The target was nexilin: MKSLFMPILSPKTPTIPVSLKQSLDSIYSRSGAPWFKKSLKNTSVVDGEPVRFTVKITGEPKPQVTWWFEGEMLQDSEDYQYIERGETYCLYLPETFPEDEGEYMCKAVNNRGTSASTCILTIESKS

The starting antibody Fv, with each chain numbered sequentially: VH: EVQLVESGGGLVQPGKSLKLSCEASGFTFSKHDMHWVRQAPGRGLESVAYITRKSGSGKYADAVKGRFTVSRDNAKNLLFLQMNILKSEDTAMYYCARPGTPGIYWGQGTMVTVSS VL: DIQMTQSPSSLPASLGDRVTINCQASQDIRFLLNWYQQKPGKAPKLLIYYASKLADGVPSRFSGSGSGRDSSFTISSLESEDIGSYYCQQGKYAPLTFGPGTKLEIK

A model of the two together, with the target as the first chain:
Amino acid sequence: MKSLFMPILSPKTPTIPVSLKQSLDSIYSRSGAPWFKKSLKNTSVVDGEPVRFTVKITGEPKPQVTWWFEGEMLQDSEDYQYIERGETYCLYLPETFPEDEGEYMCKAVNNRGTSASTCILTIESKS
Amino acid sequence: EVQLVESGGGLVQPGKSLKLSCEASGFTFSKHDMHWVRQAPGRGLESVAYITRKSGSGKYADAVKGRFTVSRDNAKNLLFLQMNILKSEDTAMYYCARPGTPGIYWGQGTMVTVSS
Amino acid sequence: DIQMTQSPSSLPASLGDRVTINCQASQDIRFLLNWYQQKPGKAPKLLIYYASKLADGVPSRFSGSGSGRDSSFTISSLESEDIGSYYCQQGKYAPLTFGPGTKLEIK
Repeated sequence: MKSLFMPILSPKTPTIPVSLKQSLDSIYSRSGAPWFKKSLKNTSVVDGEPVRFTVKITGEPKPQVTWWFEGEMLQDSEDYQYIERGETYCLYLPETFPEDEGEYMCKAVNNRGTSASTCILTIESKS
Repeated sequence: EVQLVESGGGLVQPGKSLKLSCEASGFTFSKHDMHWVRQAPGRGLESVAYITRKSGSGKYADAVKGRFTVSRDNAKNLLFLQMNILKSEDTAMYYCARPGTPGIYWGQGTMVTVSS
Repeated sequence: DIQMTQSPSSLPASLGDRVTINCQASQDIRFLLNWYQQKPGKAPKLLIYYASKLADGVPSRFSGSGSGRDSSFTISSLESEDIGSYYCQQGKYAPLTFGPGTKLEIK
């Protein structure tokens, strides 16, 4: 799933177009529905190296977060470490393998709505 | 559609060995953890073993550690359970299982009966 | 491993009854709890996922609720086809773990 911003008509500001992001942040904050302050980004790592996916998510009540690989929810296990600090959520893979290549999604849910962010992990061959 | 087909069950005597197989289709087998779940007659469901897509190493229930070995052949879409030193308490229907979203995908099961 | 408990173990009930089955996990599993129905000789069938969501094709008389450690499953009006065993299953941690089951019978 691709990240989606819903643009709105924003008031004029004295700074360059940061005002649209500020307006969207304000709308989502007031609604309480989950939204991503920082979205997932495509990344590439060498086979065997670790990778960390980081997002920032706001919402009220605090959203429940799940992580998905290739359309399936990831379970807690030794292969995946989940880190949550405030609004920051990380998925950490201590060691990657070619089978880890693919689409990752972070999904946030509360009683006000749902949001998701996706990215592609590419695993590069060792030389 | 996801399909899991177990085979290799049968009647064996205590102390003997048996190897179960599960043929998978309808999904990219190598990208999924695979599980064996069993159910003794009249009893509940019990996880036996699983093998991750990454490590290829198995994890086991205490009751079967040291006796059972889970393995997989990703090129052939096969999951295996080698059962050694079988005991009467290992008598059960054995299911090949893949966790999914929203639920577990199950095979039809293969019956293992351990009796003298 | 996450221990799952389930009550009652046996549930005789009459057609039309409202029946409730309870499930408890040994630690917080959030909303990641599923309910299965099993008929003799068949693999389990998913009824409820994420504690409260109805699986495709499952009648609306089935429902679930709960989060954290405690969940419940309800059939609002029992029908004869509902005879079978019911299992909760936690989906947060490997290995897969299941409640011990509830055998639902028509009395």

All structures and binding outcomes here were computed, and none was measured.

The first variant was heavy R53H + K54I. Heavy R53 had packed on target F69 and Y80, hydrogen-bonded to Y80 and formed a salt bridge with D100, while heavy K54 lay against target D79 and F97. The variant came out far behind the starting design in the prediction, with no reliable pose. Losing two positive charges beside acidic residues was a likely cause.

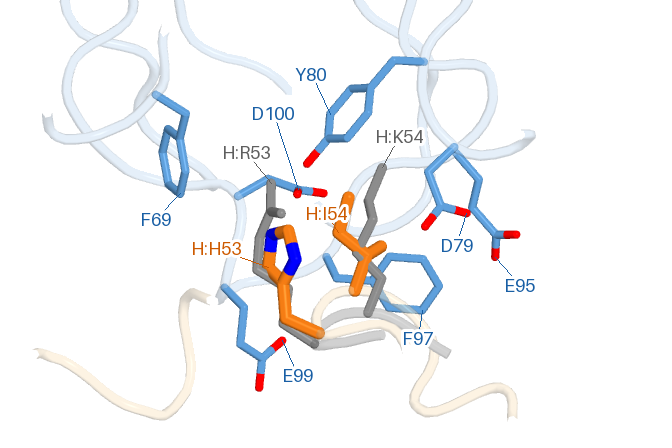
Heavy R53H + K54I superimposed near target Y80, F97 and D100, with old side chains gray, new ones orange and target residues blue. Only one of the repeated predictions is pictured each time, with dashes for its possible hydrogen bonds; the text follows the consensus of the predictions, so the two can differ.

Heavy K31G + heavy R98K + light L32F altered three contacts: heavy K31 with target F69, E70 and the E101 backbone, heavy R98 with target E72, and light L32 with target M73. Predicted binding was sharply reduced, and no dependable complex emerged. Glycine offers no side chain for packing, and lysine may not reproduce arginine's salt bridge.

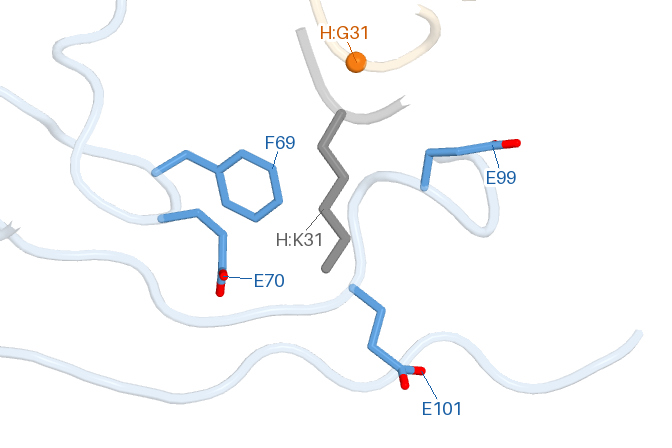
Heavy K31G beside target F69, E70 and E101.

In heavy T101Q + light G91S, the original threonine had packed on target W68 and E72 and hydrogen-bonded to E72 and the M73 backbone. The glycine's backbone had bonded to target Q75. The pair was computed to be unfavorable. Its pose was uncertain, though both larger residues may have crowded these close contacts.

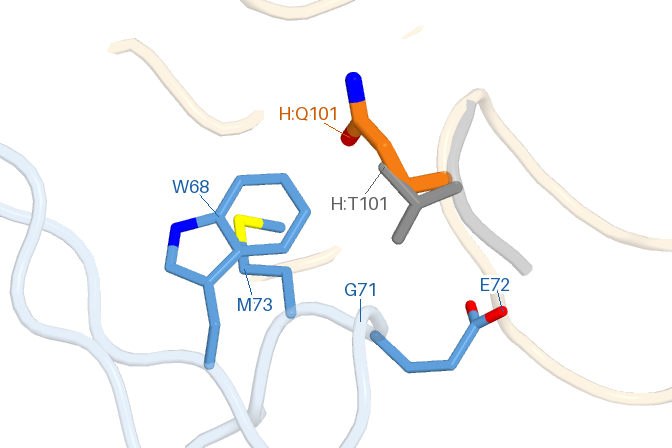
Heavy T101Q near target W68, E72 and M73.

Heavy S30I + heavy K31I + light R30I replaced a serine grazing target E99, the lysine against target F69 and E70, and an arginine bonded to the target V65 backbone. This variant came out ahead in the prediction and became the working design. In a shifted pose, both heavy isoleucines packed on target E99, heavy I31 also met F69, and light I30 met target Q64. Heavy D33 gained a hydrogen bond to target S77, while heavy T101 lost its bonds to E72. Added nonpolar packing probably outweighed the lost bonds, although no mutation could be credited alone.

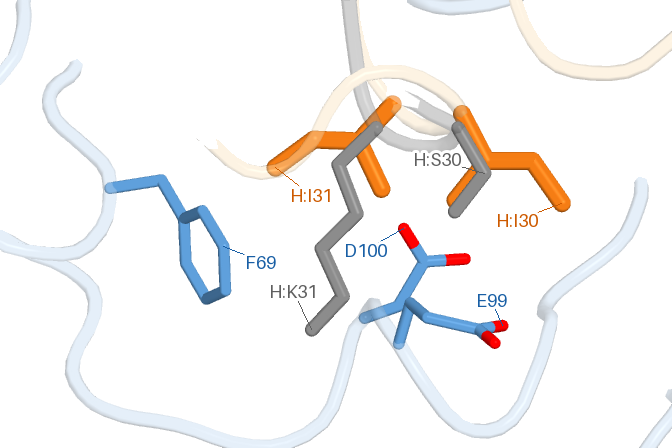
Heavy S30I + K31I superimposed beside target F69 and E99.

Next came heavy R53E + heavy P99Y + light F31L. The arginine had engaged target D79, Y80, F97 and D100, the proline target Q75, and the phenylalanine target Q64 and T66. These mutations were predicted to destabilize the complex severely, leaving no credible pose. A glutamate facing target D79 and D100 would plausibly be repelled.

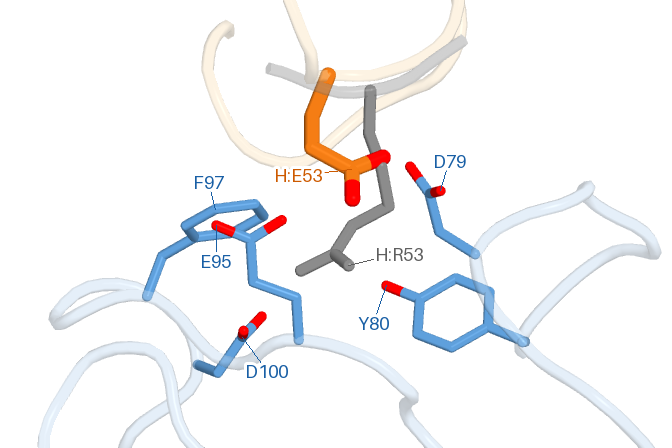
Heavy R53E superimposed near target D79, Y80 and D100.

Heavy I30A + light G91L + light Y93E changed the isoleucine on target E99 and two residues that brushed target Q75 and D76, respectively. The result fell far behind in the prediction and could not be placed reliably. Reduced packing, extra bulk and a negative charge near target D76 could each have contributed.

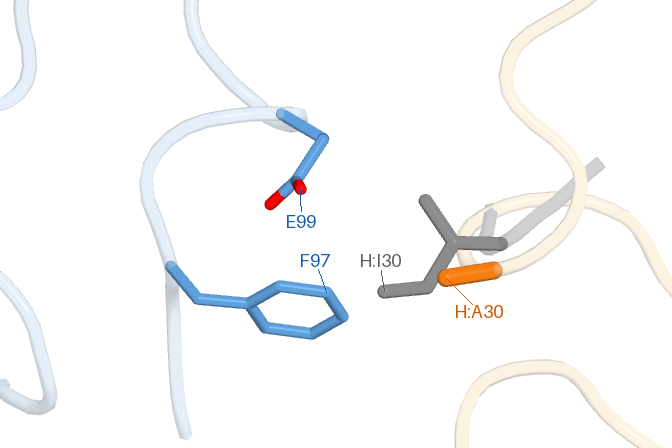
Heavy I30A beside target F97 and E99.

Heavy D33Y + heavy R53N + light Y50N replaced the aspartate bonded to target S77, the arginine paired with target D100, and a tyrosine resting on target W68 and M73. Predicted binding dropped steeply, with no convincing pose. Asparagine probably could supply neither the arginine's reach and charge nor the tyrosine's broad face.

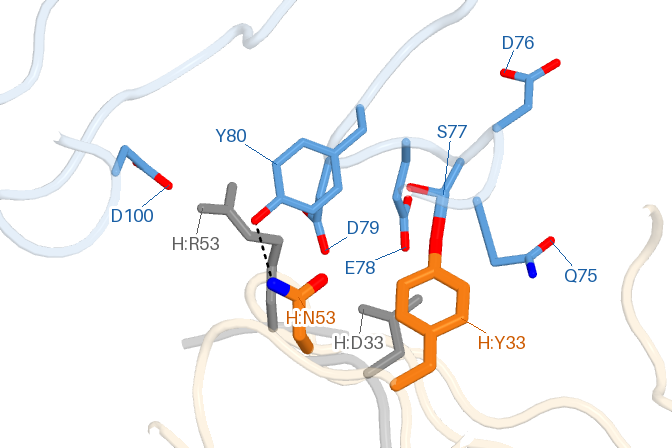
Heavy D33Y + R53N near target S77, Y80 and D100.

Before heavy I31K + T101D, the isoleucine packed on target F69 and E99, and the threonine contacted target W68 and the M73 backbone. Predicted binding was essentially unchanged, and the working design was retained. In a different pose, heavy K31 formed a salt bridge with target E70, and heavy D101 formed one with target K107 while still touching W68. One set of contacts had apparently been traded for another of similar worth.

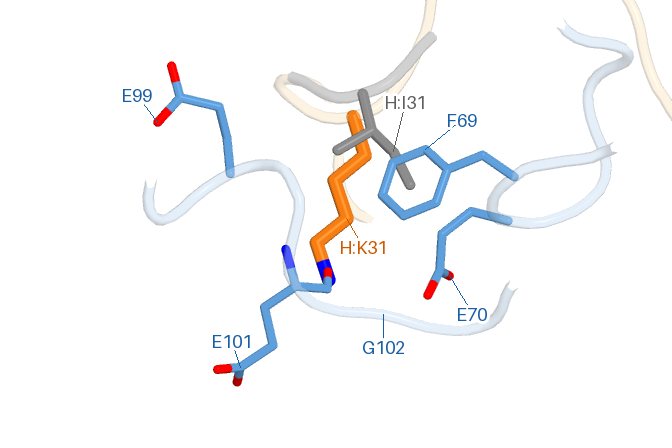
Heavy I31K superimposed near target F69, E70 and E101.

Heavy I30A + D33N + S57N affected the packing on target E99, the hydrogen bond to target S77 and a glancing contact with target E78. The combination was computed to be highly unfavorable and gave no trustworthy pose. Shortening heavy I30 may again have cost packing, but its effect was not isolated.

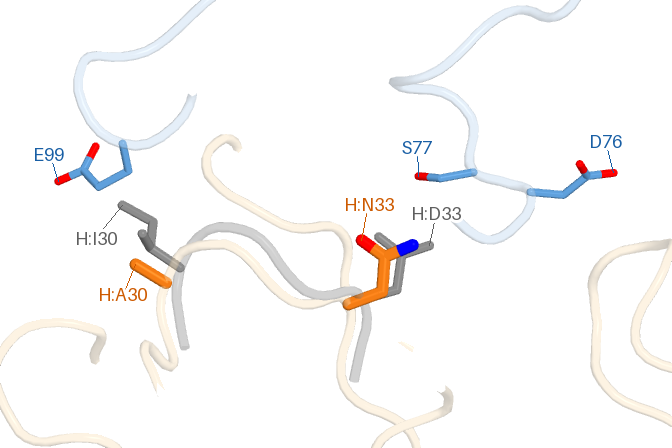
Heavy I30A + D33N superimposed near target E99, D76 and S77.

Heavy I30V + heavy T52H + light A94H changed residues lying against target E99 and E78 and at the edge of D76, respectively. This variant also came out far behind in the prediction. Without a reliable pose the cause remained unclear, though the histidines may have been too bulky for the target's D76–E78 loop.

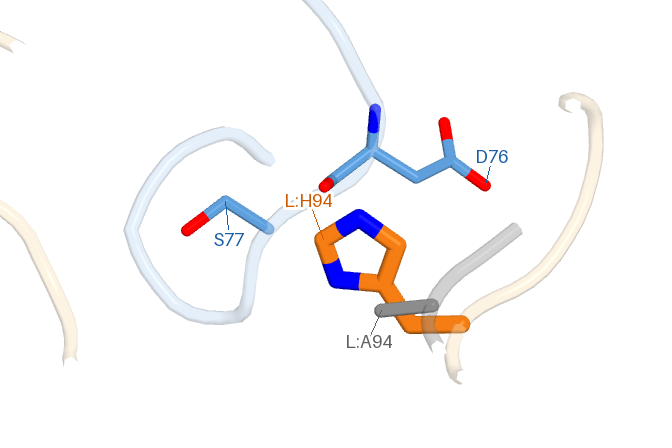
Light A94H superimposed beside target D76 and S77.

Heavy S57G + G100N involved two residues that only skimmed target E78 and Q75. Predicted binding was greatly reduced, and the pose was unresolved. Such faint contacts did not explain the loss, but moving glycines in or out of loops can alter their shape.

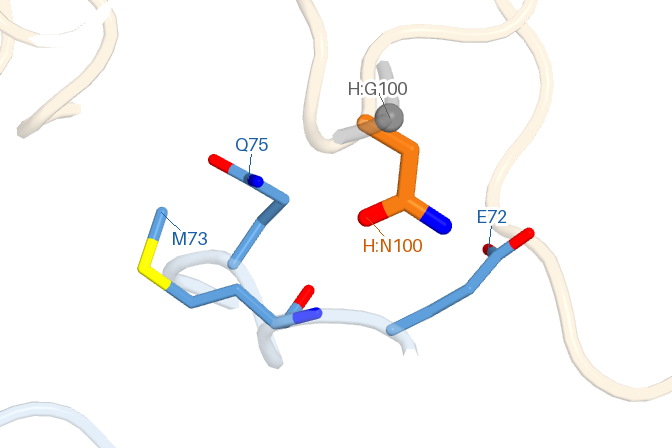
Heavy G100N superimposed near target E72, M73 and Q75.

Heavy D33P + light I30P put prolines in place of the aspartate bonded to target S77 and the isoleucine on target Q64. The pair was predicted to stabilize the complex greatly and became the working design. The pose shifted, with heavy P33 packing on target D79 and Y80 and light P30 staying on Q64. The backbones of heavy I31 and R53 gained hydrogen bonds to target Y80 and D79, respectively, while light Y50 left M73. Removing an acid near an acidic loop may have helped, yet the variants carrying heavy D33Y or D33N had done so too and fared poorly. Proline's compact, rigid ring may therefore have mattered, at either site.

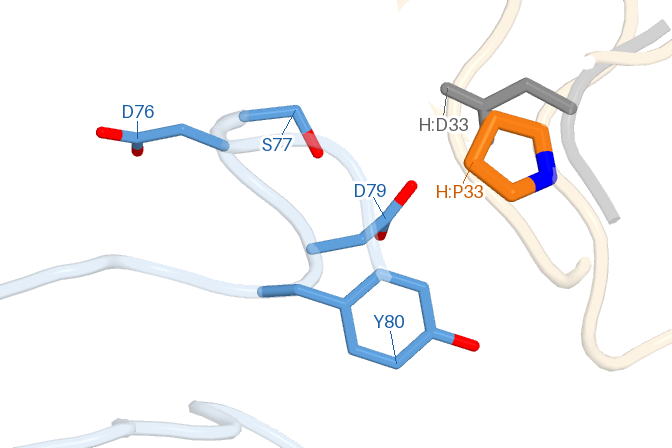
Heavy D33P near target S77, D79 and Y80.

In heavy G56S + light Y93K, the glycine had made no lasting target contact, while the tyrosine had packed on target D76 and bonded through its backbone to Q75. Predicted binding improved, and both mutations entered the working design. Heavy S56 still made no steady contact, and light K93 kept only the packing on target D76. Elsewhere, heavy I30 reached target F97, and light-chain contacts with target V109 and Y82 disappeared. A positive charge may have suited the acidic surroundings, but no salt bridge appeared at light K93, and the contacts did not clearly explain the gain.

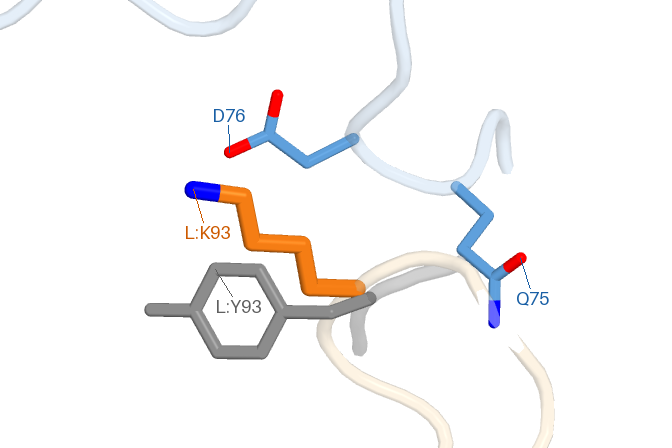
Light Y93K beside target Q75 and D76.

Heavy K54M + R98D replaced a lysine that packed on target E95 and F97 and paired with E95, and an arginine paired with target E72. The change was computed to be strongly unfavorable. Heavy M54 kept the packing without the salt bridge, and heavy D98 had no steady target contact. Heavy R53 also lost its bridge to target D79, and heavy T101 left W68. Charge pairing thus seemed important, since similar packing at heavy 54 did not rescue the variant.

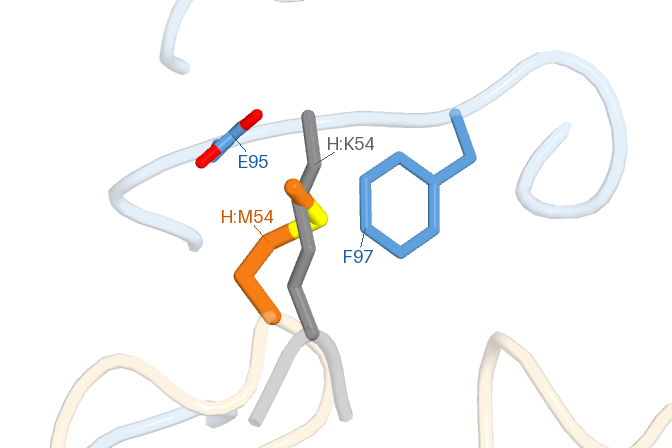
Heavy K54M beside target E95 and F97.

The best design overall carried heavy S30I + K31I + D33P + G56S and light R30P + Y93K. It came out far ahead of the start in the prediction, with a confidently modelled interface.

Its sequence was: VH: EVQLVESGGGLVQPGKSLKLSCEASGFTFIIHPMHWVRQAPGRGLESVAYITRKSSSGKYADAVKGRFTVSRDNAKNLLFLQMNILKSEDTAMYYCARPGTPGIYWGQGTMVTVSS VL: DIQMTQSPSSLPASLGDRVTINCQASQDIPFLLNWYQQKPGKAPKLLIYYASKLADGVPSRFSGSGSGRDSSFTISSLESEDIGSYYCQQGKKAPLTFGPGTKLEIK

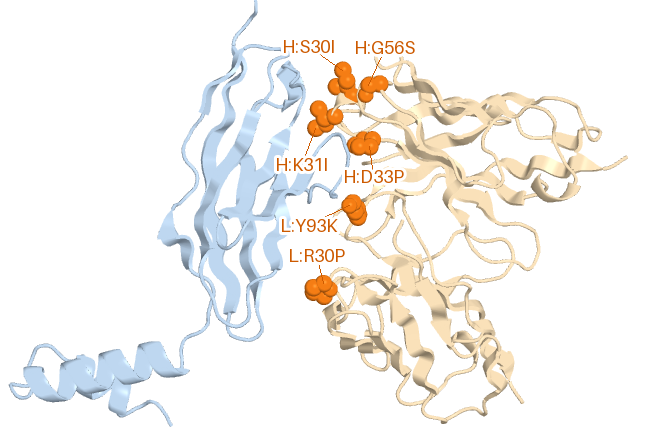
The final complex, with the target pale blue, the binder pale orange and side chains that differ from the start as orange spheres.

Against this target, the predictions favored long, positive side chains facing the acidic surface: heavy R53 at target D79 and D100, heavy K54 at E95, heavy K59 at E78 and heavy R98 at E72. They also favored nonpolar packing, with isoleucines at heavy 30 and 31 against target F69, F97 and E99, and prolines at heavy 33 and light 30 against target D79 and Q64. Heavy T101 and light Y50 covered target W68, while the backbones of light K92 and A94 bonded to target D76, with light K93 alongside. Because mutations were always combined, the cautions remain inferences: avoid removing or reversing the positive charges at heavy 53, 54 and 98, shortening heavy I30, or enlarging the small residues along target Q75–E78.